The target is carboxymuconolactone decarboxylase from Halorhabdus, or possibly one domain of it.

Target sequence: MSDEAPEFLEQLIEADPEFGEPIGEAFEQALTNGELPPKMKLLIMMALDAAAGHEEGVENLAERARSAGASDTEILETIEVVTMTSGFQGLATGSAALK

Starting binder sequence: SLMSELLSRIVRSLENFYKTMKPGSPKTKRFKKLLKEAKKLEAELFELEENGEDASDVMNEFMDVLSEMVTIFQAVFFNGEP

Co-folded model of the target and the binder:
């Protein structure tokens, strides 16, 4: 399990490894494999957190997306999409990506 | 700044949307007025930032204008309102 796995997933694995470990593997697989580049998956996760009002998640995922190669322009475009789909709350929370 | 660039991108998207709106409807008339104001505030924001001046009041007003425009966009584009 990566150091950046969600806390709930770490807790689940500790409590019931036989159930939690396959979920952890599926979660990591979703982030690292497939046709979408990892940076795109991280930008999608960032947009979902912005729409949900999770400011700390936006901040964290923006940093992870940049580390995976996302440009400032790609970050801006992601926030723009969230604004148009979720309205001003999406803009306000999504702007945390620019810190 | 990245924030001012973000807001400018949103203005461009809303301007492009305006071109698709039904001419003469109440929402189209309001949107046109708001778009004109947004472009004015955009220019003021960039000028203040370039001069290193406090842009807080202009930024707040800009955000208010954009918020209303996005609300109209969603009503028309996602909810099918005339």

All structures and binding effects described here are computed, and none has been measured.

## Trial 1: Tyr18 and Pro26

With binder Tyr18 to Phe and Pro26 to Lys, the hold on the target is predicted to stay about the same. Position 18 in helix 1 and position 26 in helix 2 make no lasting contact with the target, before or after, which probably explains their tolerance. The starting design remains the parent, meaning the best design so far, on which each trial is built.

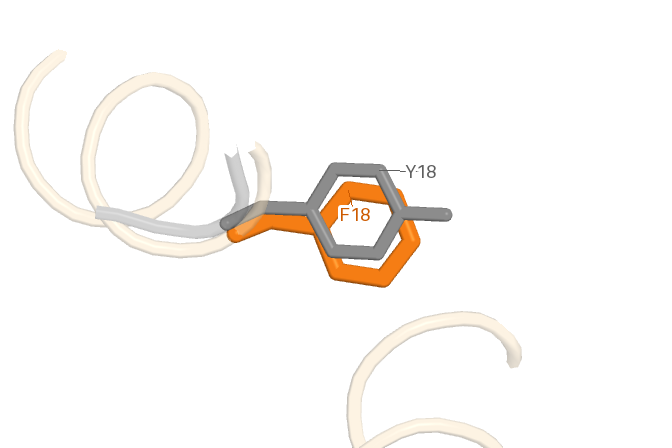
Binder Tyr18 to Phe, with no target residue near enough to draw; close-ups show the old side chain in gray, the new in orange and target residues in blue. These views use one predicted model apiece and draw its polar contacts as dashes; the text counts only contacts that most of the models share.

## Trial 2: Phe73

In comparison to the parent, the binder carrying Phe73 to Ile shows a predicted loss of affinity. From helix 3, the phenyl ring rests against target Met84, which the shorter, branched Ile only grazes. Contacts also shift elsewhere, with binder Met3 losing target Leu98 and binder Leu6 losing target Leu76 and Glu80, and new contacts do not compensate. The ring's reach seems to matter, and Phe73 stays.

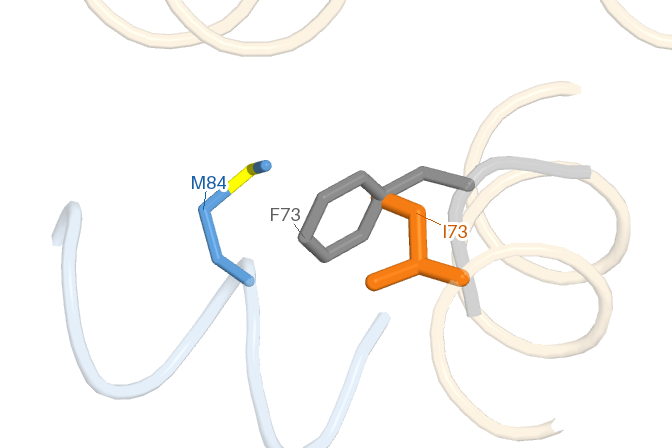
Binder Phe73 to Ile, beside target Met84.

## Trial 3: Leu6 and Phe78

The variant with Leu6 to Phe and Phe78 to Tyr is predicted to bind far more weakly than the parent. Binder Leu6, in helix 1, nestles among target Leu76, Ile79, Glu80 and Leu91, while binder Phe78, in helix 3, lies against target Thr85. The variant cannot be placed reliably on the target. A ring may crowd the site around position 6, but the added hydroxyl at 78 could also be responsible. Both changes are dropped.

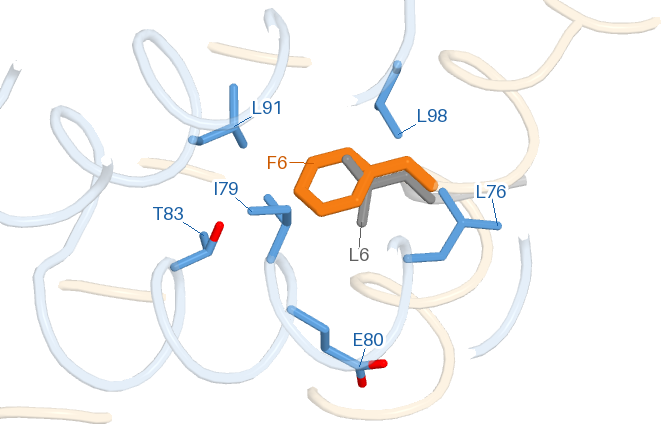
Binder Leu6 to Phe, among target Leu76, Ile79, Glu80 and Leu91.

## Trial 4: Leu6

For this binder, Leu6 to Glu is predicted to be roughly neutral. Glu keeps contact with target Leu76, Ile79 and Glu80, trades Leu91 for Leu98 and hydrogen-bonds to the Glu80 backbone. Binder Leu66 and Val70 also reach target Phe88. These gains may offset the cost of bringing a negative charge near target Glu80. The parent keeps Leu6.

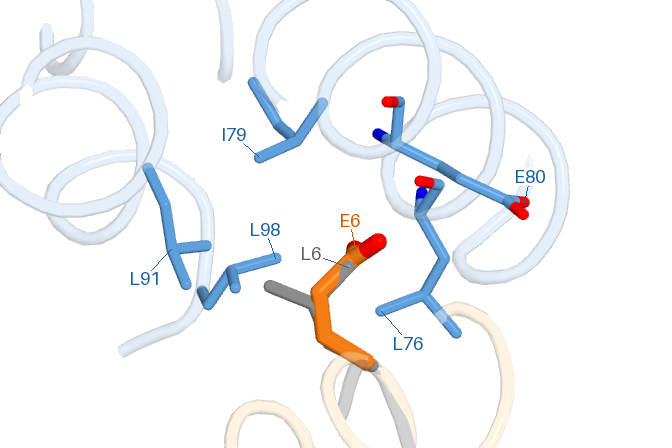
Binder Leu6 to Glu, with target Leu76, Ile79, Glu80, Leu91 and Leu98.

## Trial 5: Arg9 and Gln74

Arg9 to Glu together with Gln74 to Ser produces much looser predicted binding than the parent. Binder Arg9, in helix 1, lies along target Leu76 and forms salt bridges with Glu77 and Glu80. Binder Gln74, in helix 3, hydrogen-bonds to the backbone of target Met84 and Thr85. No reliable bound arrangement emerges for the variant. Glu would face like charges and Ser may be too short to reach the backbone, so either could explain the loss. Neither is kept.

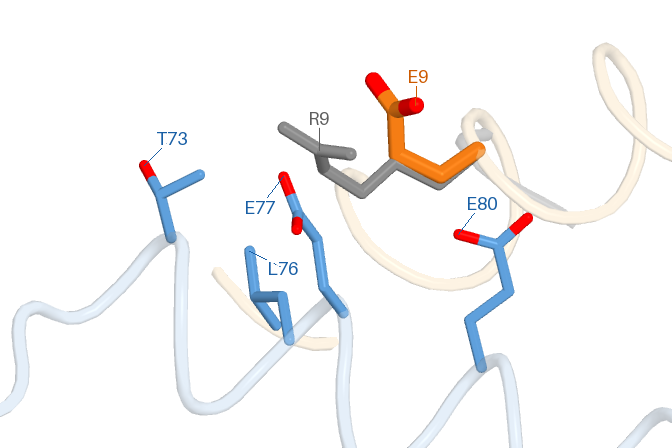
Binder Arg9 to Glu, near target Leu76, Glu77 and Glu80.

## Trial 6: Ile10

Swap in Ile10 to Thr and the binder ends up weaker in the prediction. Ile10, in helix 1, fits against target Thr83 and Leu91, whereas the smaller, more polar Thr only brushes them. Nearby, binder Leu2 loses target Leu76 and binder Met3 loses target Leu98. This spot appears to need nonpolar bulk, and Ile10 stays.

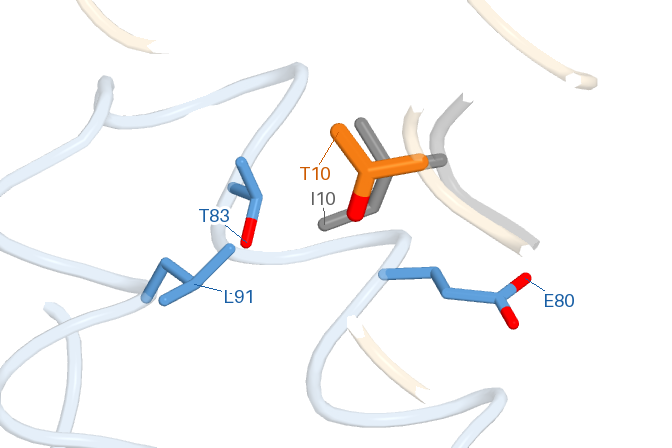
Binder Ile10 to Thr, facing target Thr83 and Leu91.

## Trial 7: Lys22

Provided Lys22 to Met is the only change, the binder's predicted grip holds about level. Neither side chain engages the target from this loop position, so the lost charge probably has little bearing on the interface. The parent is unchanged.

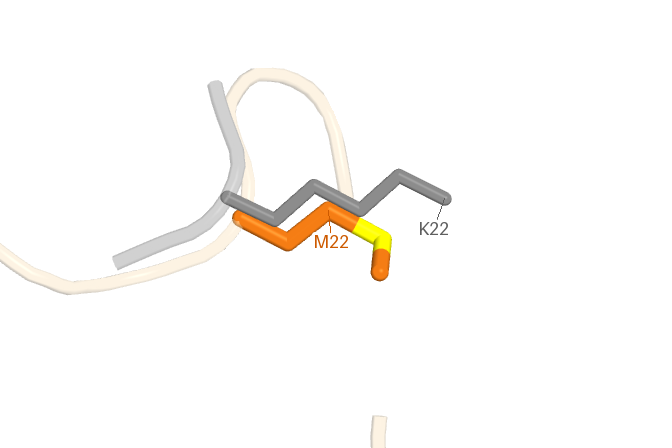
Binder Lys22 to Met, with no target residue close enough to show.

## Trial 8: Arg9 and Ser13

Compared with the parent, the binder carrying Arg9 to Val and Ser13 to Asn shows a large predicted loss of affinity. In the parent, both helix 1 residues engage target Glu80, Arg9 by a salt bridge and Ser13 by a hydrogen bond. The variant has no dependable bound model. Val lacks both the charge and the reach of Arg, a plausible cause, although its effect cannot be separated from that of Asn. Both are discarded.

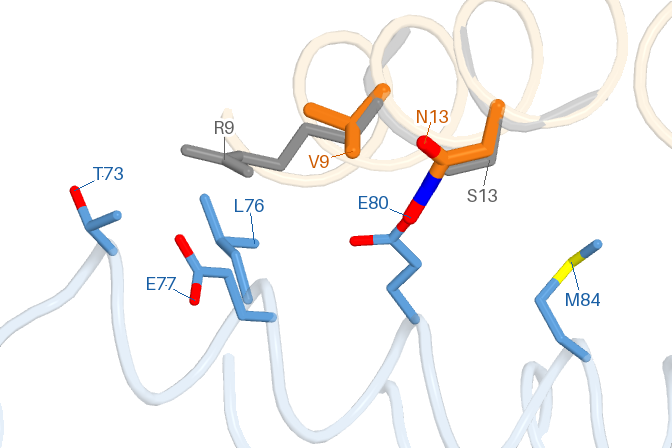
Binder Arg9 to Val and Ser13 to Asn, near target Leu76, Glu77, Glu80 and Met84.

## Trial 9: Arg9

The Arg9 to Lys variant and the parent are predicted to bind about the same. Lys still lies along target Leu76 but forms no salt bridge with Glu77 or Glu80, while binder Leu66 and Val70 gain contact with target Phe88. Read with trials 5 and 8, this suggests that a long, positive side chain matters more than the exact bridges. Arg9 stays.

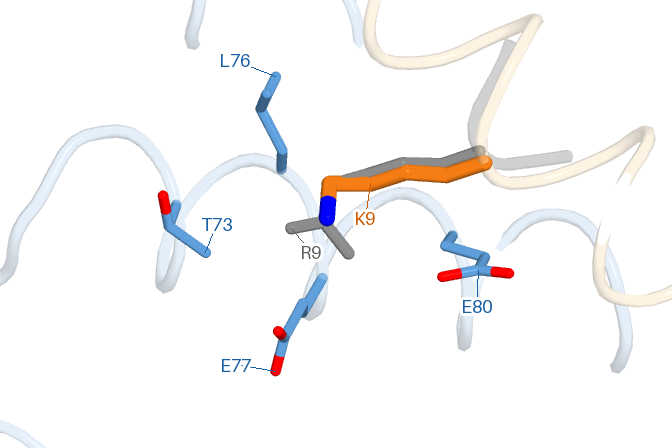
Binder Arg9 to Lys, near target Leu76, Glu77 and Glu80.

## Trial 10: Glu5 and Gln74

For this binder, Glu5 to Trp combined with Gln74 to His hinders predicted binding. In helix 1, Trp5 scarcely meets target Leu76, which Glu5 leans against. His74 keeps the hydrogen bond to the target Met84 backbone but merely rests against Thr85, and binder Val70 loses target Thr83. The missing hydrogen bond may contribute, though neither change is tested alone. The pair is dropped.

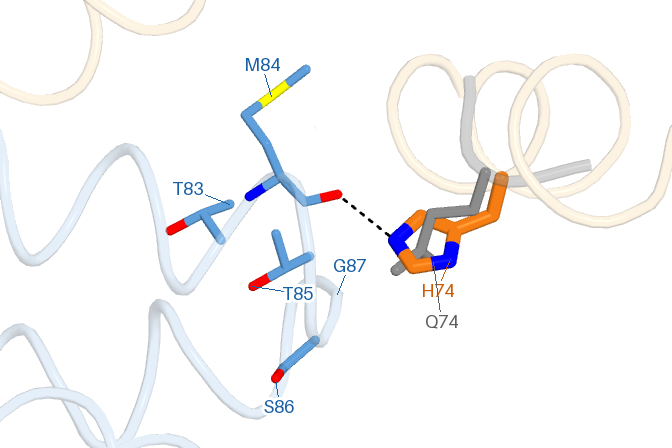
Binder Gln74 to His, beside target Thr83, Met84 and Thr85.

## Trial 11: Glu5 and Ser67

Glu5 to Leu with Ser67 to Ile produces predicted binding roughly equivalent to the parent's. Leu5 preserves the contact with target Leu76. In helix 3, Ile67 touches target Phe88 as Ser does and adds Leu91, but binder Met63 loses Phe88. The extra nonpolar surface seems to redistribute contacts without a net benefit, and the parent stands.

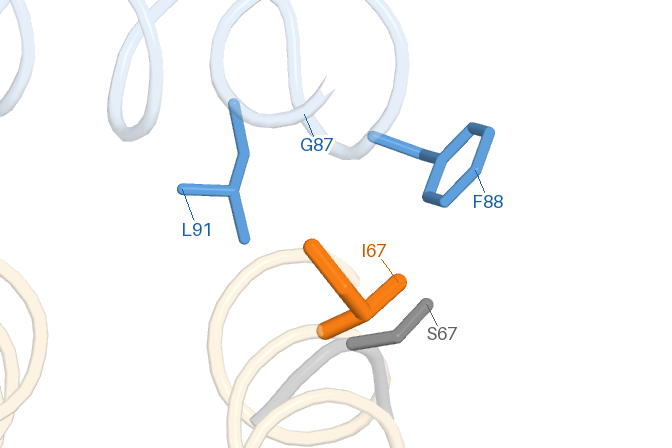
Binder Ser67 to Ile, with target Gly87, Phe88 and Leu91.

## Trial 12: Ser13

Swap in Ser13 to Asp and the binder is predicted to end up stronger. The hydrogen bond from Ser13 to target Glu80 gives way to a close pairing of negative charges, which would ordinarily be unfavorable. Binder Arg9 now also lies against Glu80, and binder Leu6 trades that residue for target Leu98. Asp13 might help position Arg9, one helical turn away, but the contacts do not really explain the gain. This variant becomes the parent.

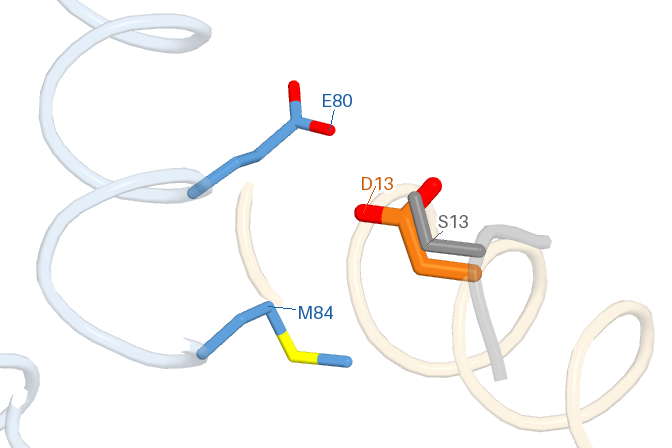
Binder Ser13 to Asp, near target Glu80 and Met84.

## Trial 13: Met63

With Met63 to Lys, the predicted hold on the target is about that of the new parent. From helix 3, Met63 touches target Phe88 and Leu91, while Lys only skims Phe88. Those contacts apparently contribute little by themselves. Met63 is retained.

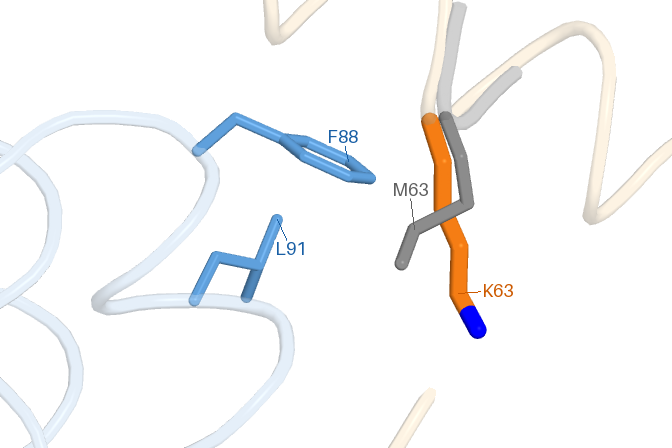
Binder Met63 to Lys, beside target Phe88 and Leu91.

## Trial 14: Gln74 and Phe78

Relative to the parent, the binder carrying Gln74 to Ala and Phe78 to Gln shows lower predicted affinity. Ala74 cannot make the side-chain hydrogen bonds to the backbone of target Met84 and Thr85, and Gln78 does not replace the ring's contact with Thr85. Both positions disengage, which probably accounts for the loss, though their shares are unknown. Neither change is kept.

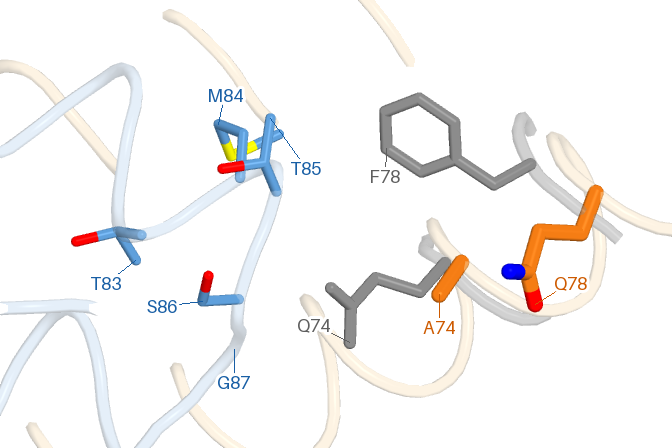
Binder Gln74 to Ala and Phe78 to Gln, near target Met84, Thr85 and Ser86.

## Trial 15: Val11 and Ser67

The variant with Val11 to Leu and Ser67 to Asp is predicted to bind tighter than the parent. Position 11, in helix 1, has no lasting target contact with either residue, and Asp67 meets target Phe88 as Ser does. Elsewhere, binder Leu66 gains Phe88, Arg9 lies closer against target Glu77, and Leu6 returns from target Leu98 to Glu80. Binder Leu7 and Met63 draw back from target Leu91.

The helices may be settling differently, but the contacts give no clear cause, and neither change can be credited alone. Both join Asp13 in the new parent.

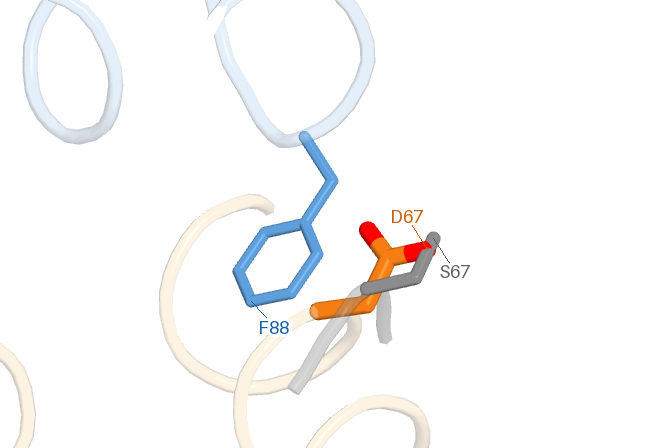
Binder Ser67 to Asp, beside target Phe88.

## Trial 16: Glu5 and Leu7

For this binder, Glu5 to Met together with Leu7 to Ile greatly hinders predicted binding. Met5 makes fuller contact with target Leu76 than Glu5 now does, while Ile7 loses Leu7's faint touch on target Leu91. Several gains from trial 15 vanish: binder Leu6 with target Glu80, Arg9's close fit with Glu77, and Leu66 with Phe88. Branching near the backbone at position 7 might disturb helix 1, but these modest shifts do not explain so large a loss. The pair is dropped.

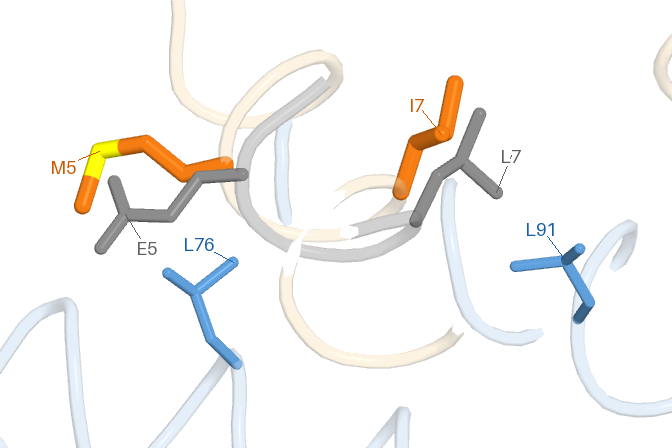
Binder Glu5 to Met and Leu7 to Ile, with target Leu76 and Leu91.

## Trial 17: Gln74

Gln74 to Trp produces far looser predicted binding than the parent. Trp keeps the hydrogen bond to the target Met84 backbone and lies against Thr85 and Ser86, but the bond to the Thr85 backbone is gone. Binder Phe78 also loses target Thr85, and binder Arg9 loses target Leu76. The bulky ring seems to displace a neighbor while replacing only part of Gln's hydrogen bonding. Gln74 stays.

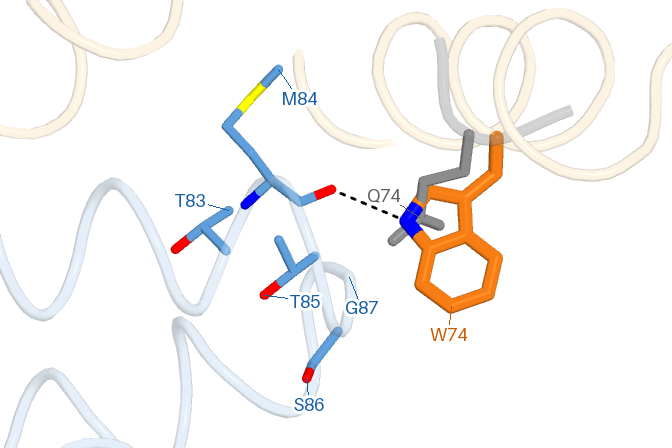
Binder Gln74 to Trp, with target Met84, Thr85 and Ser86.

## The resulting design

The best design overall comes from trial 15 and carries Val11 to Leu, Ser13 to Asp and Ser67 to Asp. It is predicted to bind far better than the start, with a confidently modelled interface.

Final binder sequence: SLMSELLSRILRDLENFYKTMKPGSPKTKRFKKLLKEAKKLEAELFELEENGEDASDVMNEFMDVLDEMVTIFQAVFFNGEP

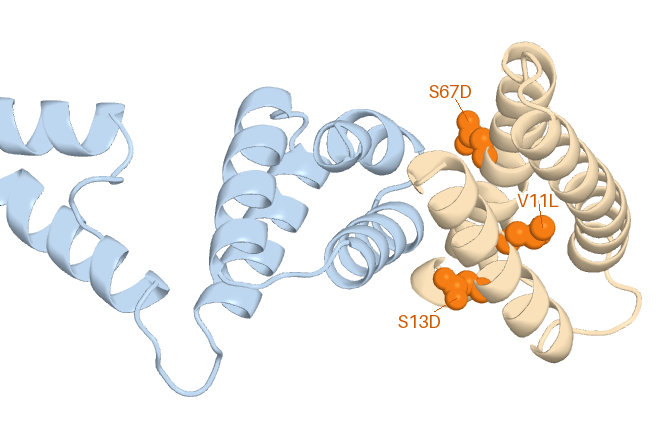
The final complex, with the target in pale blue, the binder in pale orange and side chains that differ from the start as orange spheres.

## What the target wants

The predictions favor a binder that lays helices 1 and 3 against a largely helical target surface, mixing nonpolar contacts with a few polar ones.

On binder helix 1, Leu2, Met3 and Leu6 cover the patch around target Leu76, Ile79, Leu91 and Leu98. Position 6 accepts Glu, but Phe there is suspect. Position 9 appears to want a long, positive side chain facing target Glu77 and Glu80, and position 10 a nonpolar one larger than Thr beside target Thr83. Asp is favored over Ser at 13 despite the nearby Glu80, so like charges alone are no reason to reject a change.

On binder helix 3, Phe is favored over Ile at 73, where it joins binder Leu14 against target Met84. Gln74 bonds to the backbone of target Met84 and Thr85, with binder Phe78 alongside, and every variant replacing it is predicted to be weaker, although only Trp is tested alone. Binder positions 63, 66, 67 and 70 surround target Phe88, and of these 63 and 67 tolerate charge. Asp67 is best kept with Leu11, since their benefit is seen only together.

The predictions argue against shrinking positions 10 or 73, removing the positive charge at 9, putting a bulky ring at 74, or combining Met5 with Ile7. The changes tried at positions 18, 22 and 26, away from the target, offer no predicted gain.